Substitutions in a minibinder against an SCP2 domain

The target is the SCP2 sterol-binding domain-containing protein from Anaerolinea sp.

Target sequence: MQEPEKNRITQILLQAFQPEKAGAIKAVIQVELSGMNGGNYYLRIENGHLEGGEGRVEKPHLTLVSDMQTLMDILQKKSDPMNAFFQGRLQVKG

Starting binder sequence: SELTPEQRELVAEIRRAFRRMRRRNPERRPEIAELERKFEELSPEEAKEAAEIFQILKLFMPDDGEDPADEVIPTIVLAALLAAQ

Computed backbone of the complex, before any changes:
Amino acid sequence: MQEPEKNRITQILLQAFQPEKAGAIKAVIQVELSGMNGGNYYLRIENGHLEGGEGRVEKPHLTLVSDMQTLMDILQKKSDPMNAFFQGRLQVKG
Amino acid sequence: SELTPEQRELVAEIRRAFRRMRRRNPERRPEIAELERKFEELSPEEAKEAAEIFQILKLFMPDDGEDPADEVIPTIVLAALLAAQ
Repeated sequence: MQEPEKNRITQILLQAFQPEKAGAIKAVIQVELSGMNGGNYYLRIENGHLEGGEGRVEKPHLTLVSDMQTLMDILQKKSDPMNAFFQGRLQVKG
Repeated sequence: SELTPEQRELVAEIRRAFRRMRRRNPERRPEIAELERKFEELSPEEAKEAAEIFQILKLFMPDDGEDPADEVIPTIVLAALLAAQ
């Protein structure tokens, strides 16, 4: 059973999620976070709903690779994602 | 293998994002232009994949229309995916 406090990154992503735009999208996103408090997390989108969990999935539609600070700063609009990308702090695998 | 009307619109949106990125980032214009060229060289299947990823990422970014960061993240993510090929 997952505890809410262990899924802080998924909670931030749940807050950012825009269900009104999801439509019929069905996708799985892998999130790989480096550094202290890092780990592997997944997001599953289906029927306008987002759920998240810990661990790795087999065939994600995309994988985001970042440290926790970089991803949080981008989601909270405290950091320029273009600089993070060109500096290699944010990576995407398809 | 053919793009849907929705996917064609997403491709057009990606093109507009590249143009905005070049305009707002003159010091990175060559890098952005190279990524734009690689995007235009994609096969229909690759373009479909790029459109899907762009659509997924937009679900997590506020759309205020004027914030360059909101327009740039999905495009940069797509460009990184394309560069890895």

All structures and binding changes described here are predicted by a computational model, not measured.

Where M61F, A69H and V77F are made together, the binder's predicted affinity climbs steeply. In the binder's fourth helix, V77 has no steady contact, whereas F77 reaches target L64, I74 and L90. At loop position 61, the binder trades a backbone hydrogen bond to target Q18 for phenylalanine packing against target L75. Binder A69 grazes target P81, and H69 finds no lasting partner. Binder I32, L35 and I76 also gain contacts with target F86, F85 and P81, respectively. Covering more hydrophobic surface plausibly explains the gain, though no single substitution can be credited. This candidate becomes the incumbent, the design on which further changes are made.

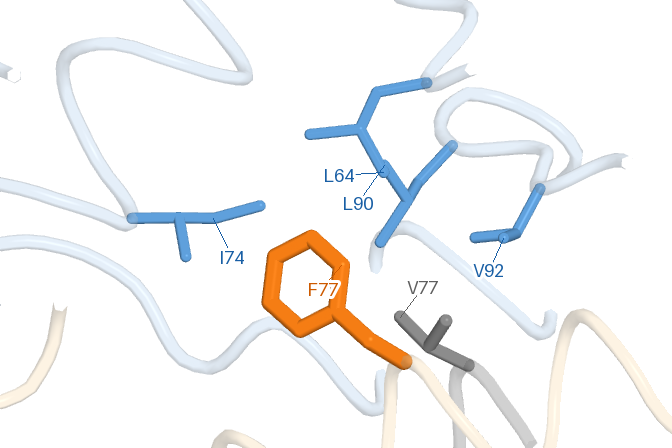
V77F is shown with target L64, I74, L90 and V92, with the old side chain in gray, the new one in orange and target residues in blue. In every panel, a dashed line is a polar contact in that particular model; some don't hold up in repeat predictions, and the text doesn't count them.

Predicted binding after K58D, F77L and A79I is worse than that of the incumbent. Binder D58 keeps the backbone hydrogen bond to target Q18 and adds a salt bridge to target K21. However, the smaller L77 touches target L90 and V92 while giving up L64 and I74, and I79 loses alanine's light touch on target F85. The binder's first two helices also shed contacts with target M82, F85 and F86. The lost packing may outweigh the new charge pair.

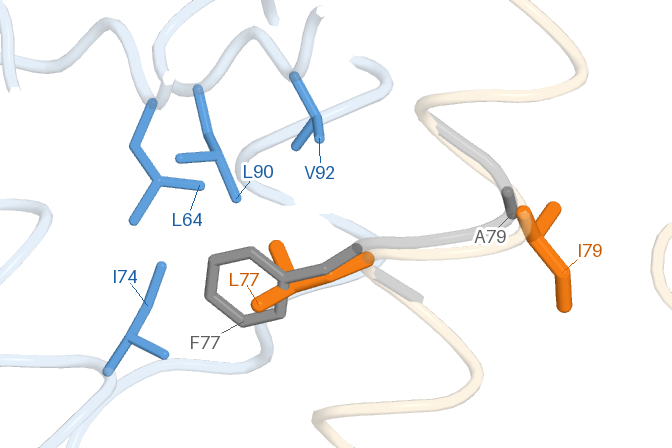
F77L and A79I are shown with target L64, I74, L90 and V92.

The computed verdict on I56S, L59M and F61L is greatly reduced binding. In the incumbent's third helix, I56 rests on target strand residues A27 and I29, while L59 nestles among target F17, K21, A22, I25 and I45. Binder F61 covers target L75. The candidate cannot be placed reliably, so its contacts are unknown, but a small polar serine seems ill suited to a hydrophobic strand surface.

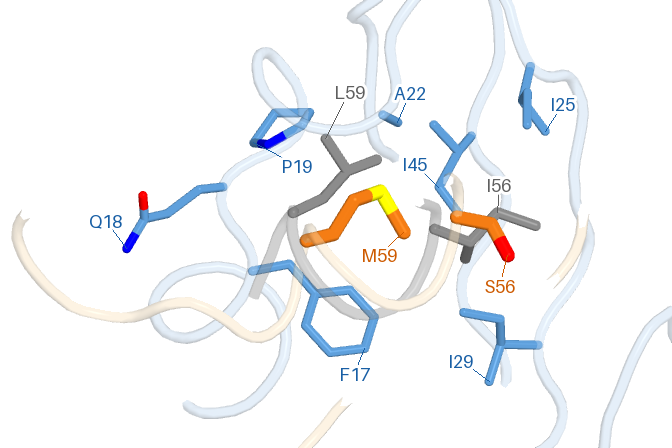
L59M and I56S are shown with target F17, Q18, P19, A22, I25, I29 and I45.

From what the model says, V72S likely enhances binding. Binder V72, in the fourth helix, has no steady target contact, and serine only brushes target P81. Nearby, binder H69 gains a hydrogen bond to the backbone of target I74. The smaller, polar side chain may let this helix settle differently, but its own contact hardly explains the gain. V72S joins the incumbent.

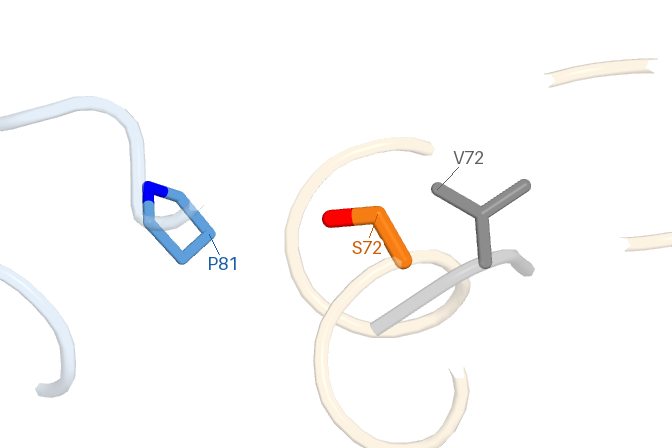
V72S is shown with target P81.

Where Q55F, I56K and A80M are made, predicted affinity drops sharply. Before the change, binder Q55 lies against target I25, I56 against target A27, I29 and H61, and A80 against target F85 and V92. No dependable binding arrangement emerges afterward. Lysine could bring a charge onto a largely nonpolar patch, and methionine could crowd a space that fits alanine, but these effects cannot be separated.

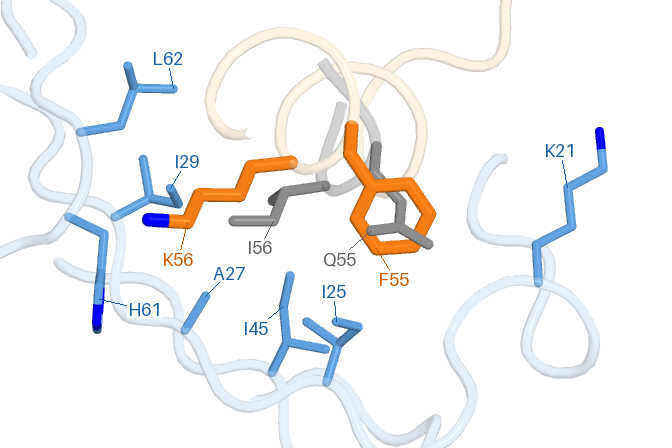
I56K and Q55F are shown with target K21, I25, A27, I29, I45, H61 and L62.

Predicted binding after E31Q is on par with that of the incumbent. Both side chains lean on target F86 from the binder's second helix. They are similar in shape, which suggests that this contact does not need the negative charge. The incumbent keeps E31.

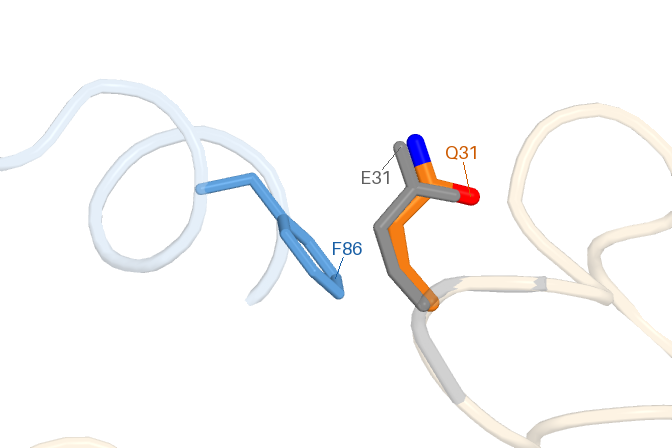
E31Q is shown with target F86.

The model's verdict on E31L, L57Q and F60M is much weaker binding. Binder positions 31 and 57 still touch target F86 and L62, respectively. Binder F60 fills a hydrophobic pocket lined by target L13, F17, I29, I45 and L50, whereas M60 picks up L43 but loses L13 and F17. The backbone hydrogen bonds from binder K58 and L59 to target Q18 also vanish, although binder F61 gains target L64. A flexible methionine may fill the pocket less well than a broad ring, and the polar Q57 may contribute to the loss too.

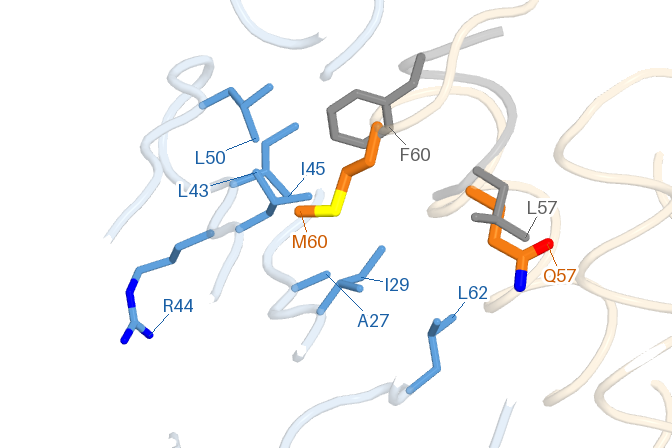
F60M and L57Q are shown with target A27, I29, L43, R44, I45, L50 and L62.

According to the model, L59F likely diminishes binding by a wide margin. The phenylalanine keeps leucine's packing against target F17, K21, A22 and I25 and adds I45, while binder F61 gains target L64. Yet binder K58 and L59's own position both lose their backbone hydrogen bonds to target Q18. Binder Q55 also leaves target I25, and F60 leaves target L13. The site appears to need leucine's particular shape, with a bulkier ring disturbing the end of the third helix.

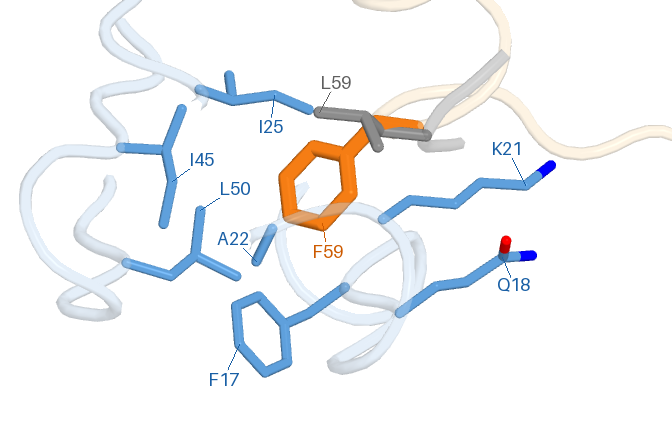
L59F is shown with target F17, Q18, K21, A22, I25, I45 and L50.

Where I32V, F61L and F77W are made, modelled affinity falls a long way. In the incumbent, I32 only skims target F86, F61 covers target L75, and F77 sits against target L64, L90 and V92. The model cannot settle on a placement for the candidate. Tryptophan may be too large for that hollow and leucine may reach L75 poorly, but neither idea is tested alone.

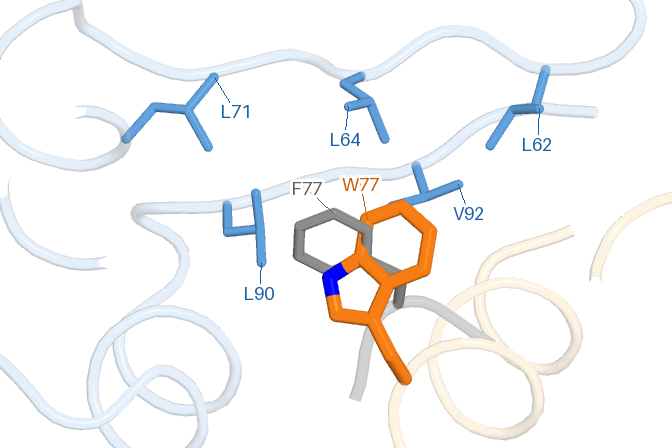
F77W, with the variant laid onto the earlier design's pose, is shown with target L62, L64, L71, L90 and V92.

Predicted binding after K58Q, F61L and F77L is far worse than that of the incumbent. Binder Q58 keeps the hydrogen bond to target Q18, as might be expected of a backbone contact. Binder L61 also bonds to Q18 through the backbone but abandons target L75, while L77 loses target L64 and only grazes L90 and V92. The hydrogen bond from binder H69 to target I74 and the salt bridge from binder D70 to target K77 disappear as well. Leucine probably lacks the reach of phenylalanine at these sites.

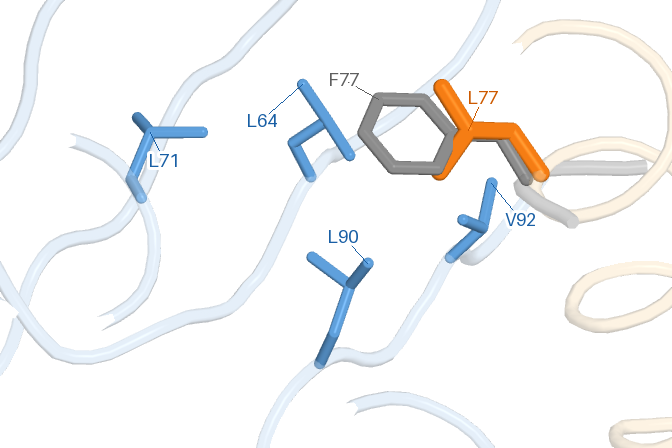
F77L is shown with target L64, L71, L90 and V92.

The computed verdict on I53L is severely reduced binding. In the third helix, binder I53 lightly touches target H61 and L62, whereas leucine packs against H61 alone. Farther away, binder E71 gains target M82, but D67 and H69 lose target K77, and H69 loses its bond to target I74. These contacts do not readily explain so large an effect. Moving the side-chain branch may alter how the binder's own helices fit together.

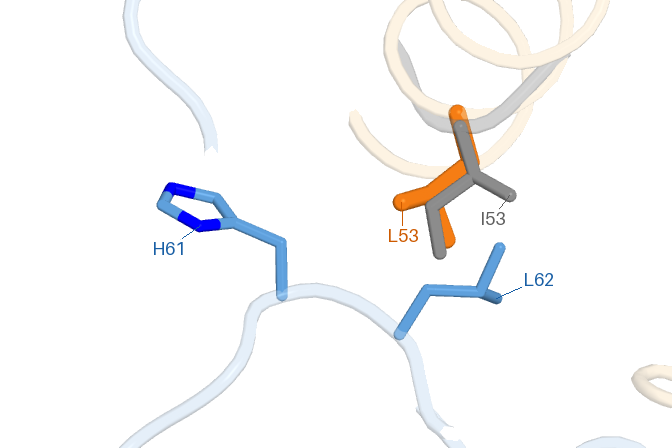
I53L is shown with target H61 and L62.

From what the model says, L35R, F60H and I73V likely diminish binding greatly. All three replace hydrophobic contacts: binder L35 with target F85, F60 with the pocket around target F17, and I73 with target I74 and P81. The candidate's position on the target is uncertain. Adding charge, putting a polar ring in a nonpolar pocket and shortening a packing side chain could each be costly.

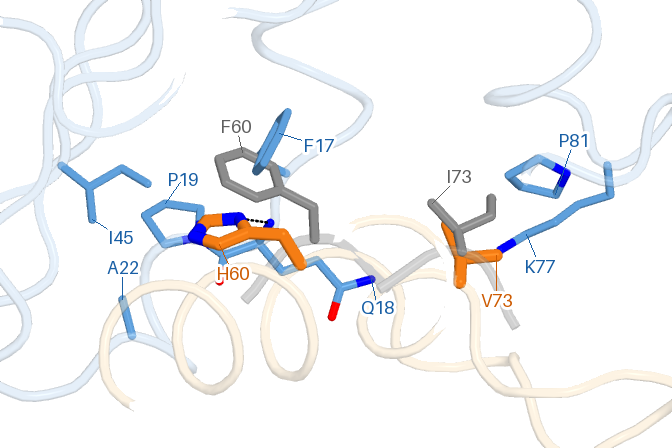
F60H and I73V are shown with target F17, Q18, P19, A22, I45, K77 and P81.

Where R28Y, D67E and L81M are made, predicted affinity slips. In a binder loop, Y28 keeps arginine's contact with target F86, adds M82 and hydrogen-bonds to target N83. Binder M81 extends leucine's contacts with target V92 and K93 to G94, and I53 packs against target H61. Meanwhile, E67 loses aspartate's salt bridge to target K77, and binder H69 lets go of target I74, K77 and P81. The added contacts bring no net benefit, and the cause of the decline is unclear.

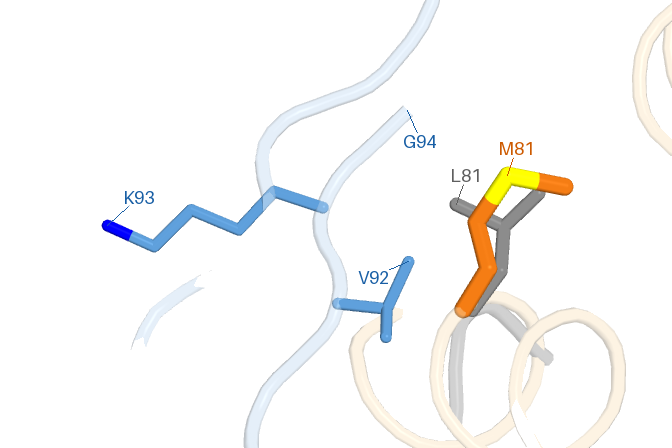
L81M is shown with target V92, K93 and G94.

Predicted binding after R28K, H69R and L81A is worse than that of the incumbent. Binder K28 still touches target F86, but R69 retains none of histidine's contacts, and the short A81 keeps target V92 while losing K93. Binder I53 gains target G94, while D67 and D70 both lose their salt bridges to target K77. A looser fourth helix is a possible cause.

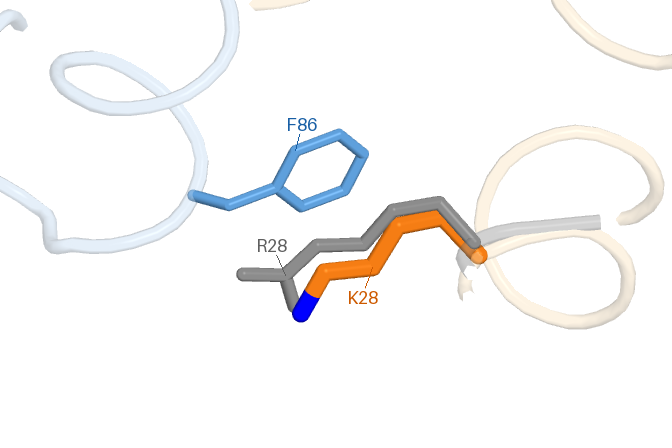
R28K is shown with target F86.

The model's verdict on M21W, I32W and L59Q is greatly reduced binding. The binder shifts on the target, with its position 21 moving from target M82 to D80 and its position 32 from target F86 to M82. Binder Q59 hydrogen-bonds to the backbone of target K21 and A22 but loses target I25 and, along with binder K58, the bonds to target Q18. Binder F60 loses target L13 and I45. New contacts from binder F61 to target I74 and D64 to target K77 apparently cannot compensate. Leucine again seems the better fit at 59, although the bulky tryptophans may share responsibility.

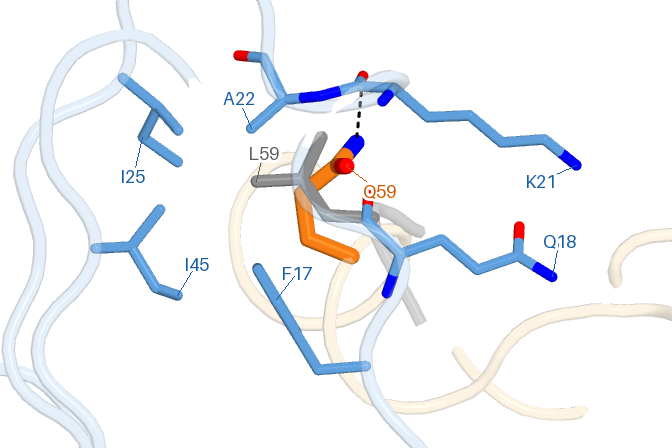
L59Q is shown with target F17, Q18, K21, A22, I25 and I45.

From what the model says, D67E likely has little or no effect on binding. The longer loop side chain loses the salt bridge to target K77, and binder H69 loses its contacts with target I74, K77 and P81. These interactions therefore seem dispensable. Their loss is unlikely to explain the earlier declines by itself, and the H69 hydrogen bond becomes a doubtful explanation for the benefit of V72S. The incumbent keeps D67.

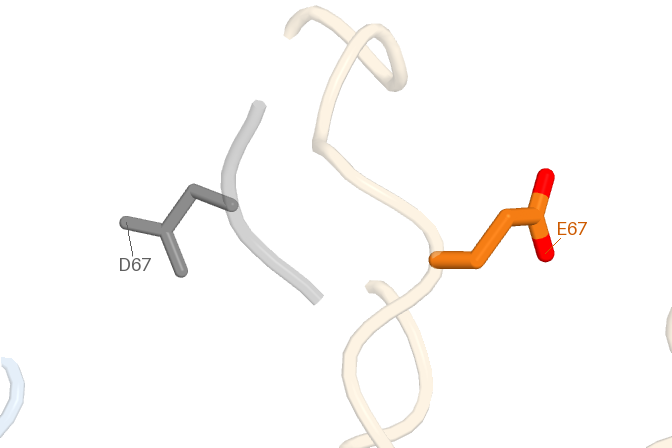
D67E is shown with the old binder laid onto the new pose, with no target residue close enough to be drawn.

The best design carries M61F, A69H, V72S and V77F. It has a confidently modelled interface and is predicted to bind far better than the starting binder.

Final binder sequence: SELTPEQRELVAEIRRAFRRMRRRNPERRPEIAELERKFEELSPEEAKEAAEIFQILKLFFPDDGEDPHDESIPTIFLAALLAAQ

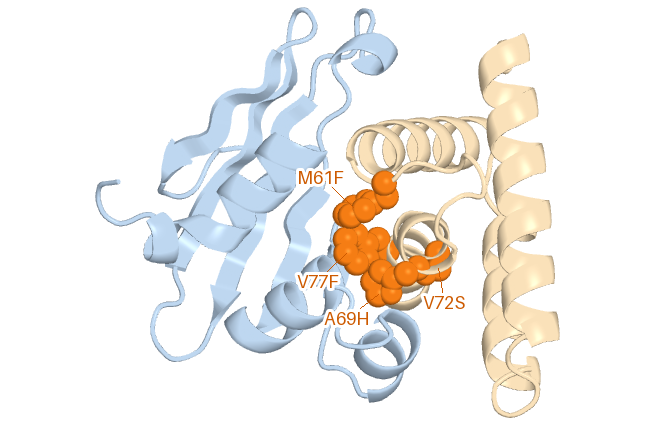
The whole final complex is shown with the target in pale blue, the binder in pale orange and the side chains that differ from the start as orange spheres.

The predictions favor closely fitted hydrophobic side chains on the binder's third and fourth helices. The third presents I56 to target A27 and I29, L59 to the site around target A22 and I25, and F60 to the pocket around target F17, while its backbone hydrogen-bonds to target Q18. Phenylalanines at binder 61 and 77 cover target L75 and the patch formed by L64, L90 and V92. Binder L35, I73, I76, A80 and L81 extend the packing across target P81, F85 and V92. Most of these preferences are inferred from combined substitutions. The single substitutions favor leucine over phenylalanine at 59, isoleucine over leucine at 53, and serine over valine at 72.

The model tolerates glutamine at binder 31 and glutamate at 67. It generally disfavors candidates that put polar or charged residues on the hydrophobic patches, shrink or enlarge the anchoring side chains, or disturb the backbone bonds to target Q18, even when they gain a salt bridge or hydrogen bond elsewhere.